# Side-chain edits in an antibody Fv modelled against a dinitrogenase cofactor biosynthesis domain

Target, a dinitrogenase iron-molybdenum cofactor biosynthesis domain-containing protein from an Elusimicrobiota bacterium: MIIAATSMGETLDSAFCEKFGRAPYFIIYDTSSSSFKAVKNSAVLLDSGAGPEAVRQLSSFGVQILLAGHIGGNASSALEAAKIKAVTGFSSSKTVEQVLSDFGKNPE

Starting Fv: VH: EVHLVESGGALVKPGGSLKLSCAASGFRFDISILSWVRQTPDKRLEWVATINYDGSKKYYPDSVKGQFTISRDNAKNTLYLQMSSLKSEDTAMYYCSIRGLLGGTYWGQGTSVTVSS VL: DVLMTQTPLSLPVSLGDQASISCKSSQSLLDSNGKSYLEWYLQKPGQSPKLLVYKVSKRHSGVPDRFSGSGSGTDFTLKISRVEAEDLGTYYCFQSLGSSSAFGGGTKLEIK

Backbone model:
């Protein structure tokens, strides 16, 4: 299972980023190997369309689930088209590792 | 907390069949990779099956390939092991296990299978 | 399938001794990032195996710092700096890189 989280930095200890389209980084977590990589979000530099471009990047990495704070309407439509499930409501008061842990322990 | 409970272990004659169940709670089952592991009477541990989150990929060691079938029901949070053509060397304690999202492995209490004439 | 060879099979000790357990794989356990993945378990009589160490050297929550794991590629070691009575039991190494998994044969740590 490939899970993405929006992050302020390049490690699991980094603060979670509540912004989706303009998050500085994506943490791409592979549950099968319990490993991750950090990807710099190129959409952060766009004048417009950051959400749909961020979705295109996640789709290129095979992301199946996105952990995010808030998802706007254009990004939501793009995620649905890319068959990426978005789980929202996570807070920047937590690290990426804490958000992953909360997601894995919460059955619903 | 992760909770795994195996059931269905029994005394079975050689050539028989048996289906084991593992009831799971305290974690997100539908994204989890799950396995069956057995411990033989001589205390050796042997991995016997792994299934990915949606059941689309199943893996077995050569020793049980074609004999055991792993399956899952994500709606019931339940893992299964169908065993057929059972032999005396299949006598063991059978555990279900889950790989933790951030690493490590969690185990149930086990269910006992005895294959004896 | 990957073969895991664990030595010794039996390790008699006195309390307070240092203990060392070896685990060797028939194939390299390096992933594409040059990292190795190997776990160590302790099974006490009447219990299921409990995780001690994962990703070669990471102690699981609540595991005392007298336990240390090391190694890479094909050769791995678990060390116990001062054996206590609660450390007695059977130790297993385990790997799950790729589509298969394998345990070592076990090492019984016991009072001599």
């Amino acid at each position: 299972m490939i899970i993405a989280a929006t992050s302020m930095g390049e490690t699991l200890d980094s603060a979670f980023c509540e912004k989706f389209g303009r998050a500085p980084y994506f943490i791409i977590y592979d549950t099968s190997s319990s490993s991750f990589k950090a990807v710099k979000n190129s959409a952060v530099l766009l004048d417009s369309g950051a959400g749909p471009e961020a979705v295109r990047q996640l789709s290129s990495f095979g992301v199946q689930i996105l952990l995010a704070g808030h998802i706007g309407g254009n990004a939501s439509s793009a995620l649905e088209a890319a068959k990426i499930k978005a789980v929202t409501g996570f807070s920047s008061s937590k690290t990426v590792e804490q958000v992953l842990s909360d997601f894995g322990k919460n059955p619903e | 907390e992760v909770h795994l409970v195996e059931s269905g272990g029994a005394l079975v004659k050689p050539g028989g069949s048996l289906k084991l169940s593992c009831a799971a709670s305290g974690f997100r089952f539908d994204i989890s990779i799950l396995s069956w592991v057995r411990q033989t009477p001589d205390k050796r541990l042997e991995w016997v099956a792994t299934i990915n989150y949606d059941g689309s990929k199943k893996y077995y060691p050569d020793s049980v390939k074609g004999q055991f079938t792993i399956s899952r029901d994500n709606a019931k949070n339940t893992l299964y092991l169908q065993m057929s053509s059972l032999k005396s060397e299949d006598t063991a304690m059978y555990y279900c296990s889950i790989r933790g999202l951030l690493g490590g492995t969690y185990w149930g209490q086990g269910t006992s299978v005895t294959v004896s004439s | 399938d990957v073969l895991m060879t664990q030595t010794p099979l039996s390790l008699p000790v006195s309390l307070g001794d240092q203990a060392s357990i070896s685990c060797k794989s028939s194939q390299s356990l390096l992933d594409s990032n040059g990292k190795s993945y190997l776990e160590w378990y302790l099974q006490k009589p009447g219990q299921s195996p409990k995780l001690l160490v994962y990703k070669v050297s990471k102690r699981h929550s609540g595991v005392p710092d007298r336990f240390s794991g090391s190694g890479s590629g094909t050769d791995f070691t678990l060390k116990i700096s001062r054996v206590e009575a609660e450390d007695l039991g059977t130790y297993y190494c385990f790997q799950s890189l790729g589509s298969s998994s394998a345990f070592g044969g076990g090492t019984k740590l016991e009072i001599k």

The site spanned the target's N-terminus, the strands and loop from Y29 to F36, and the C-terminal helix and tail from E97 to E108. Heavy- and light-chain residues are prefixed H: and L: and numbered sequentially along each chain; unprefixed residues belong to the target. All structures and binding changes were computed, not measured. Each mutant was compared with the parent sequence, meaning the best design up to that point.

## H:D30Y and H:L101I

H:D30Y with H:L101I was predicted to boost binding and became the parent sequence. In CDR-H1, aspartate had only grazed M1, whereas tyrosine hydrogen-bonded to K85. In CDR-H3, isoleucine kept leucine's backbone hydrogen bond to Y29 and packing against T31 and L100, and added G104. Either edit could have helped.

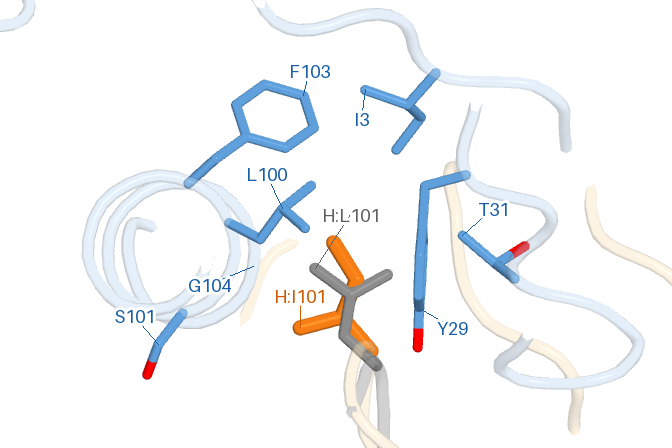
H:L101I near Y29, T31, L100 and G104, with the old side chain gray, the new one orange and target residues blue. Only one of the repeated predictions is pictured each time, with dashes for its possible hydrogen bonds; only those that persist from model to model count as bonds in the text.

## H:I31V and L:K35I

Predicted affinity was lower for H:I31V with L:K35I. Valine preserved packing against M1 and F103, and the CDR-L1 isoleucine gained contact with F36. However, H:R99 and H:I101 lost their hydrogen bonds to S32 and Y29, which may have outweighed the new packing.

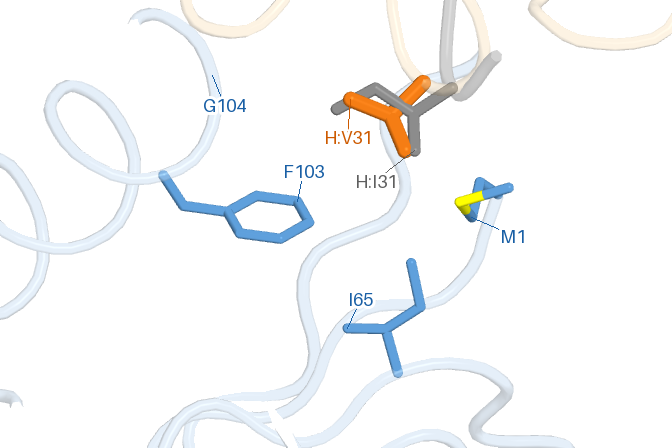
H:I31V beside M1 and F103.

## H:R28V and H:Y30W

H:R28V plus H:Y30W was predicted to diminish binding. Arginine had hydrogen-bonded to the backbone of F103, N106 and E108, which a valine side chain cannot do. The Fv adopted a different pose, with valine against I2 and D30 and tryptophan against K37 and F61.

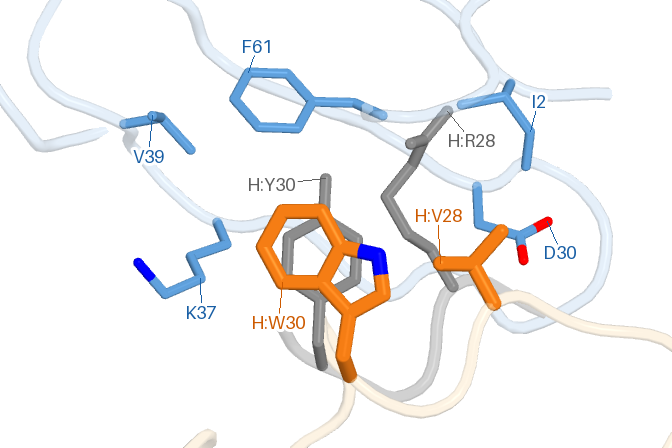
H:R28V and H:Y30W near I2, D30, K37 and F61, with the old binder laid onto the new pose.

## H:I101S and L:N33V

With H:I101S and L:N33V, predicted affinity was far lower, and no reliable pose emerged. Serine removed nonpolar bulk that had rested on T31, L100 and G104, while valine replaced an asparagine hydrogen-bonded to the F36 backbone. Either loss could have unseated the Fv.

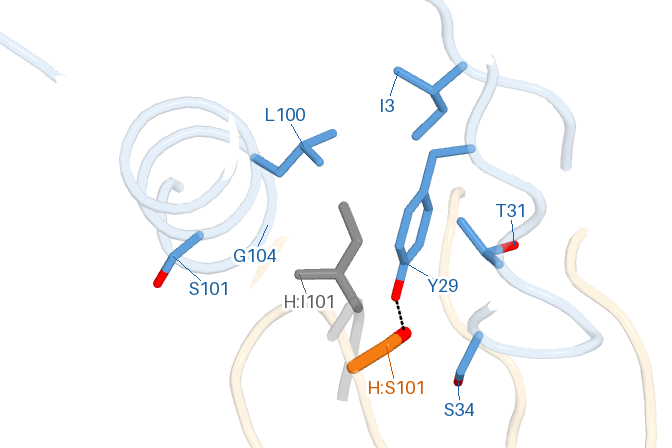
H:I101S near Y29, T31, L100 and G104.

## H:S32H, L:D31N and L:Y37F

Combining H:S32H, L:D31N and L:Y37F gave higher predicted affinity and a new parent sequence. Histidine reached G104, where serine had made no lasting contact. Aspartate had only brushed S35, but asparagine, which can donate hydrogen bonds, bonded to the S34 backbone. Phenylalanine gave up tyrosine's bonds to S33 and S34 yet stayed against S34. Nearby, L:N33 gained packing with S35 and F36.

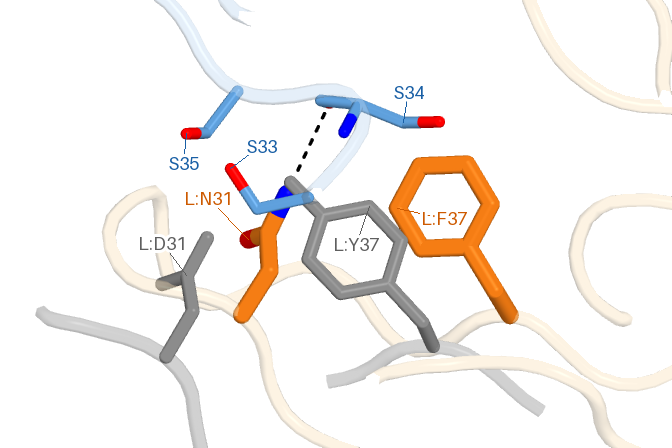
L:Y37F and L:D31N beside S33, S34 and S35.

## H:F27Q and H:Y30W

The H:F27Q, H:Y30W mutant was predicted to diminish binding. Glutamine, like phenylalanine, only skimmed the target's C-terminal end. Tryptophan lay against M1, I65 and K85 but lacked tyrosine's hydrogen bond to K85, suggesting that extra surface did not replace a polar contact.

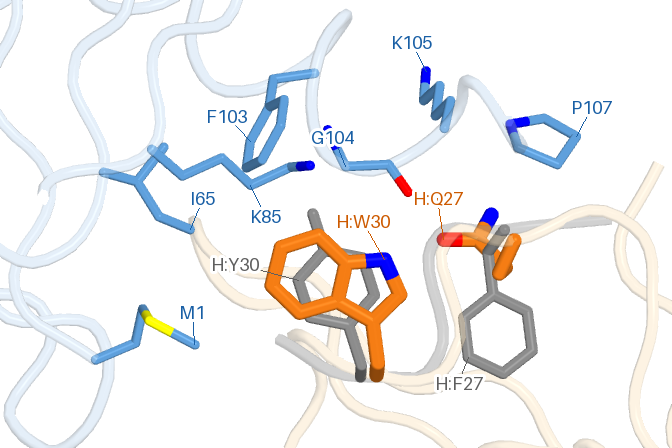
H:Y30W and H:F27Q near M1, I65, K85, K105 and P107.

## H:I31V and L:N33Y

H:I31V with L:N33Y left predicted affinity about the same, and the parent sequence was retained. Valine again contacted M1 and F103. Tyrosine gained a hydrogen bond to D30 and broader packing, perhaps offset by the loss of bonds from L:N33 to F36 and L:N31 to S34.

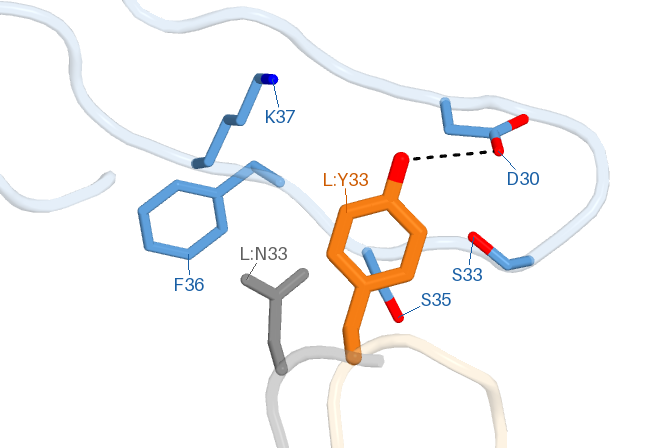
L:N33Y near D30, S33, S35 and F36, with the old binder laid onto the new pose.

## H:I31V, H:I33D and L:V56A

H:I31V, H:I33D and L:V56A together made little difference to predicted affinity and were not kept. Aspartate exchanged isoleucine's packing against S32 for a hydrogen bond, apparently an even trade. The heavy-chain valine preserved its contacts, and L:56 in CDR-L2 had no steady contact in either form.

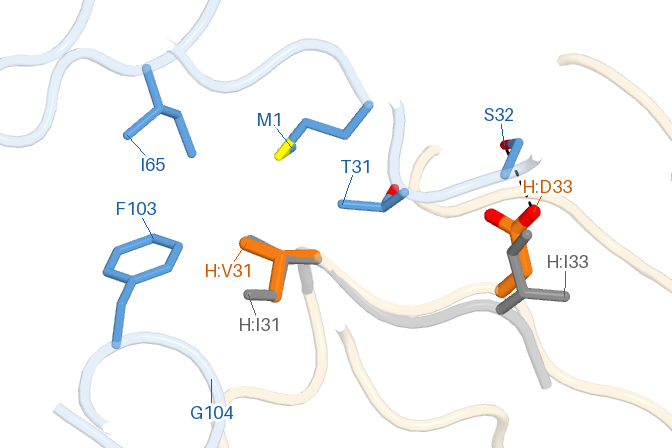
H:I31V and H:I33D near M1, S32 and F103.

## H:I33T, L:S32Y and L:F37V

Predicted affinity fell with H:I33T, L:S32Y and L:F37V. Threonine lost contact with S32, tyrosine traded a hydrogen bond to S35 for packing, and valine no longer reached S34. All three edits loosened contacts with this serine-rich stretch, a plausible explanation.

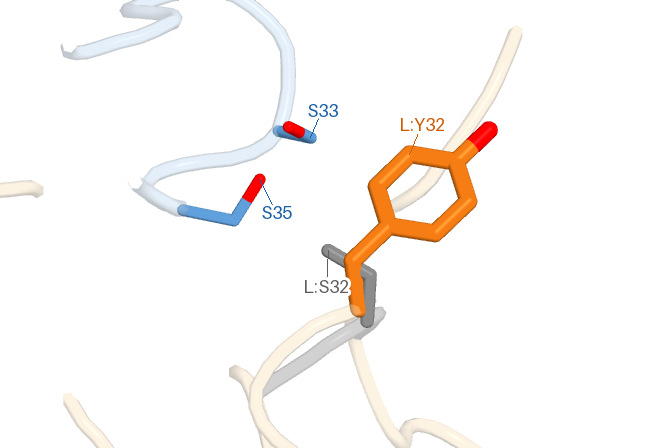
L:S32Y beside S33 and S35.

## L:N31S and L:L97W

L:N31S with L:L97W was predicted to diminish binding. The shorter serine lost the hydrogen bond to S34, and tryptophan in CDR-L3 failed to keep leucine's contact with S33. L:N33 also released S35 and F36, and a new bond from L:K55 to S34 apparently did not compensate.

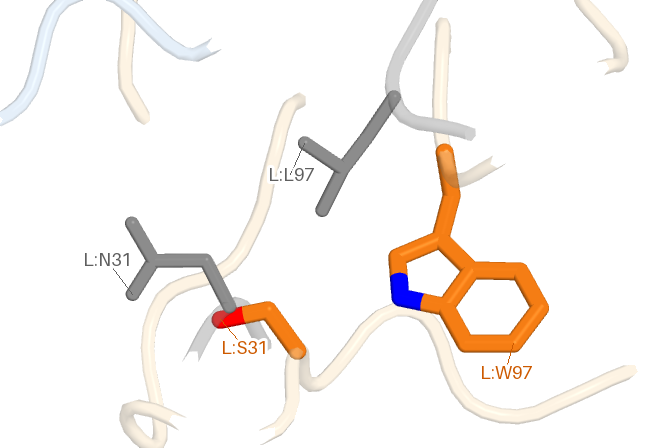
L:N31S and L:L97W, with the old binder laid onto the new pose and no target residue close enough to draw.

## H:F27Y, H:Y53F and L:N31H

For H:F27Y, H:Y53F and L:N31H, predicted affinity was lower. H:27 remained peripheral. In CDR-H2, phenylalanine stayed against M1 but lacked the hydroxyl to bond with Q64, and histidine lost the bond to S34. These losses probably outweighed gains around G104.

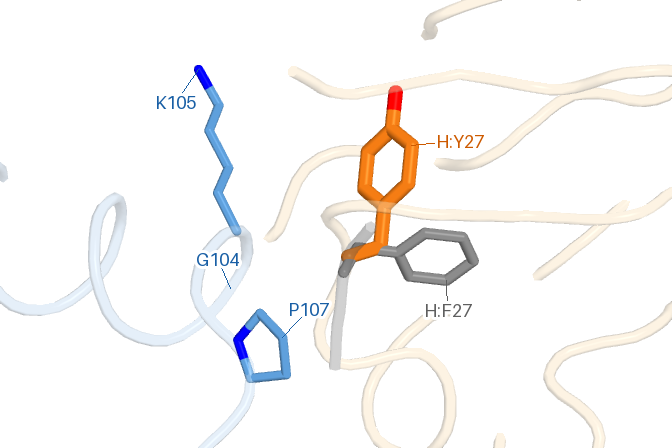
H:F27Y near G104, K105 and P107.

## H:R99D, L:S32E and L:N33M

H:R99D, L:S32E and L:N33M were together predicted to diminish binding greatly. The original residues had hydrogen-bonded to S32, S35 and F36, respectively, and no replacement did so. Acidic side chains cannot normally donate to backbone carbonyls, which may explain the lost CDR-H3 bond. The L:N31 bond to S34 also disappeared.

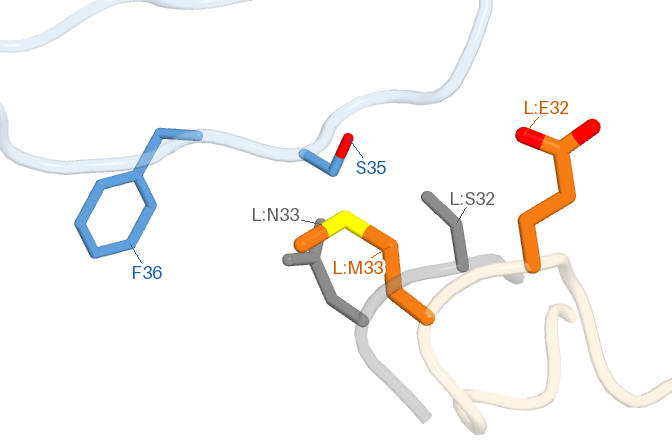
L:N33M and L:S32E near S35 and F36, with the old binder laid onto the new pose.

## H:G26S, H:Y30L and L:N31D

Predicted affinity dropped sharply with H:G26S, H:Y30L and L:N31D. Leucine could not hydrogen-bond to K85, and reverting to aspartate forfeited the bond to S34. Serine, like glycine, hardly met the target, although replacing glycine may have constrained CDR-H1.

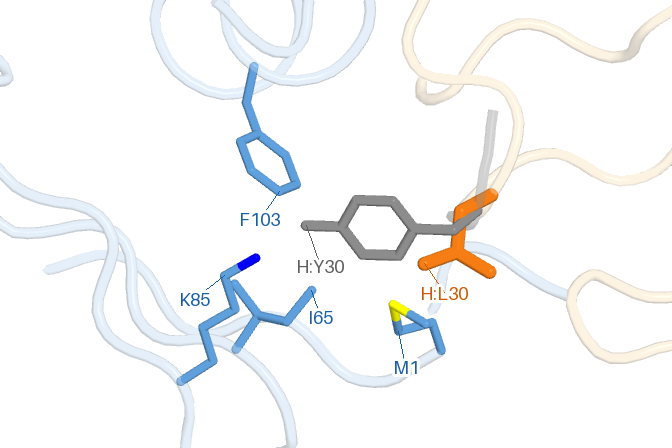
H:Y30L near M1, I65, K85 and F103.

## H:R28G and H:Y30F

H:R28G with H:Y30F gave much lower predicted affinity and no dependable pose. The edits removed both the arginine that gripped the backbone of F103 and N106 and the hydroxyl that bonded to K85, probably leaving CDR-H1 poorly anchored.

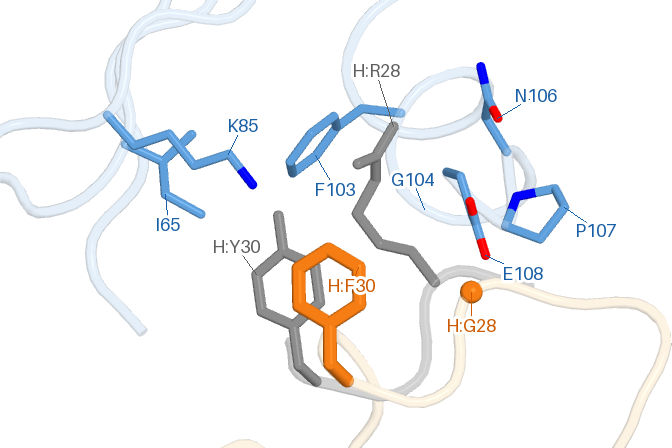
H:R28G and H:Y30F near K85, F103 and N106, with the mutant laid onto the earlier pose.

## H:Y30K and H:G100F

H:Y30K with H:G100F was predicted to boost binding and became the parent sequence. Lysine exchanged the K85 hydrogen bond for a salt bridge with E108. Phenylalanine packed against K105, which glycine had not reached, and H:F27 joined it there. H:R99 switched its bond from S32 to S34, while H:I101 traded its bond to Y29 for packing. Neither edit was tested alone.

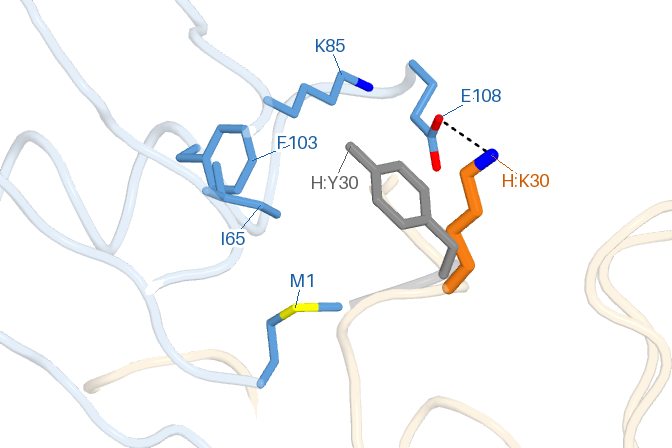
H:Y30K near K85 and E108.

## H:G26S and H:I31L

Predicted affinity was far lower for H:G26S with H:I31L. Both positions kept their contacts, and only H:R28's packing against G104 disappeared, so contacts explained little. Both mutants carrying H:G26S fared very poorly, hinting at a backbone preference for glycine, though leucine's different shape could also have mattered.

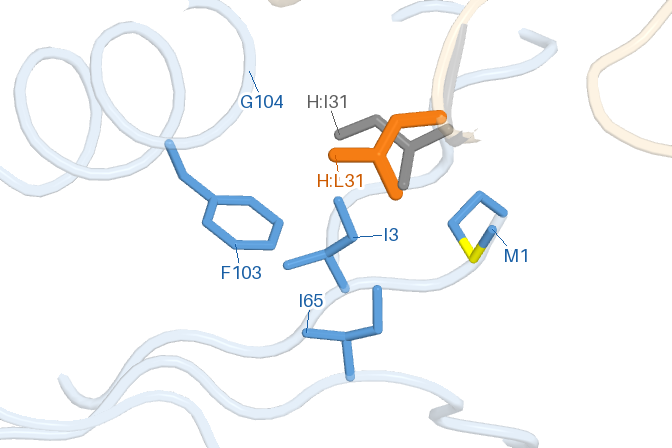
H:I31L near M1 and F103.

## L:N31T and L:F37V

The pair L:N31T and L:F37V was predicted to diminish binding. Threonine lost asparagine's hydrogen bond to S34, and valine lost the ring's packing against the same residue. A new salt bridge from L:K58 to E97 seemingly could not make up for this.

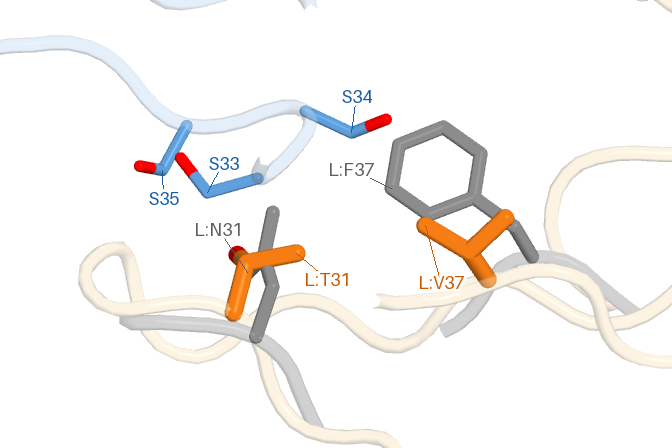
L:N31T and L:F37V beside S33, S34 and S35.

## L:S32N, L:N33S and L:K55S

With L:S32N, L:N33S and L:K55S, predicted affinity was lower. Serine at L:33 preserved the contacts with S35 and F36, so the likelier costs were the lost L:S32 hydrogen bond to S35 and the lost CDR-L2 salt bridge from L:K55 to E97, even though L:K58 took over that partner.

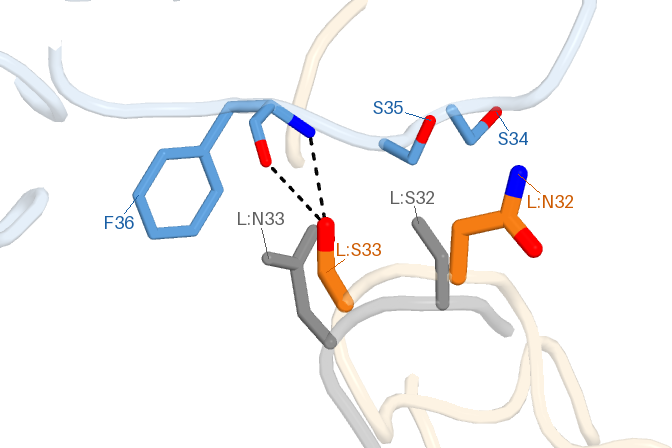
L:N33S and L:S32N near S34, S35 and F36.

## Final design and target preferences

The best design carried H:D30K (by way of tyrosine), H:S32H, H:G100F, H:L101I, L:D31N and L:Y37F. Its predicted affinity was far higher than that of the starting Fv, and its interface was modelled with confidence.

Final Fv: VH: EVHLVESGGALVKPGGSLKLSCAASGFRFKIHILSWVRQTPDKRLEWVATINYDGSKKYYPDSVKGQFTISRDNAKNTLYLQMSSLKSEDTAMYYCSIRFILGGTYWGQGTSVTVSS VL: DVLMTQTPLSLPVSLGDQASISCKSSQSLLNSNGKSFLEWYLQKPGQSPKLLVYKVSKRHSGVPDRFSGSGSGTDFTLKISRVEAEDLGTYYCFQSLGSSSAFGGGTKLEIK

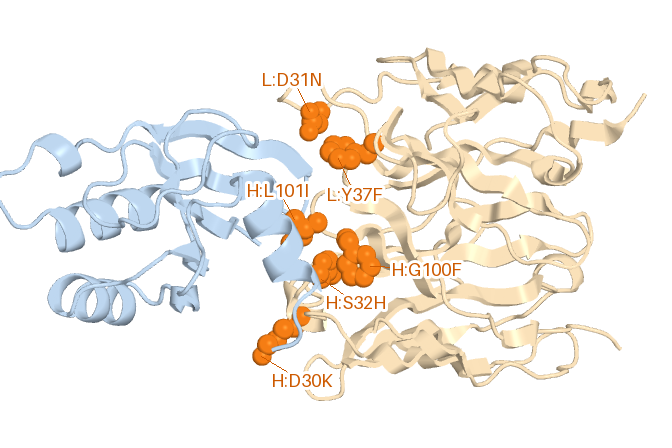
The whole final complex, with the target pale blue, the binder pale orange and side chains that differ from the start as orange spheres.

At the target's C-terminal end, the predictions favored arginine at H:28 to bond with exposed backbone, and a polar-tipped residue at H:30, either lysine for E108 or tyrosine for K85. Rings at H:32 and H:100 accompanied gains at G104 and K105. Aliphatic H:I101 and H:L102 covered Y29 and L100, isoleucine or valine at H:31 covered M1 and F103, and H:Y53 bonded to Q64.

Along S32 to F36, the predictions favored hydrogen-bond donors at H:R99, L:N31, L:S32 and L:N33, supported by a ring at L:37, with L:K55 pairing with E97 nearby. They argued against replacing H:G26, H:R28 or L:N31, shrinking H:I101 or L:F37, placing leucine, phenylalanine or tryptophan at H:30, and introducing acids at H:99 or L:32. Because every mutant combined edits, these single-position preferences remained inferences.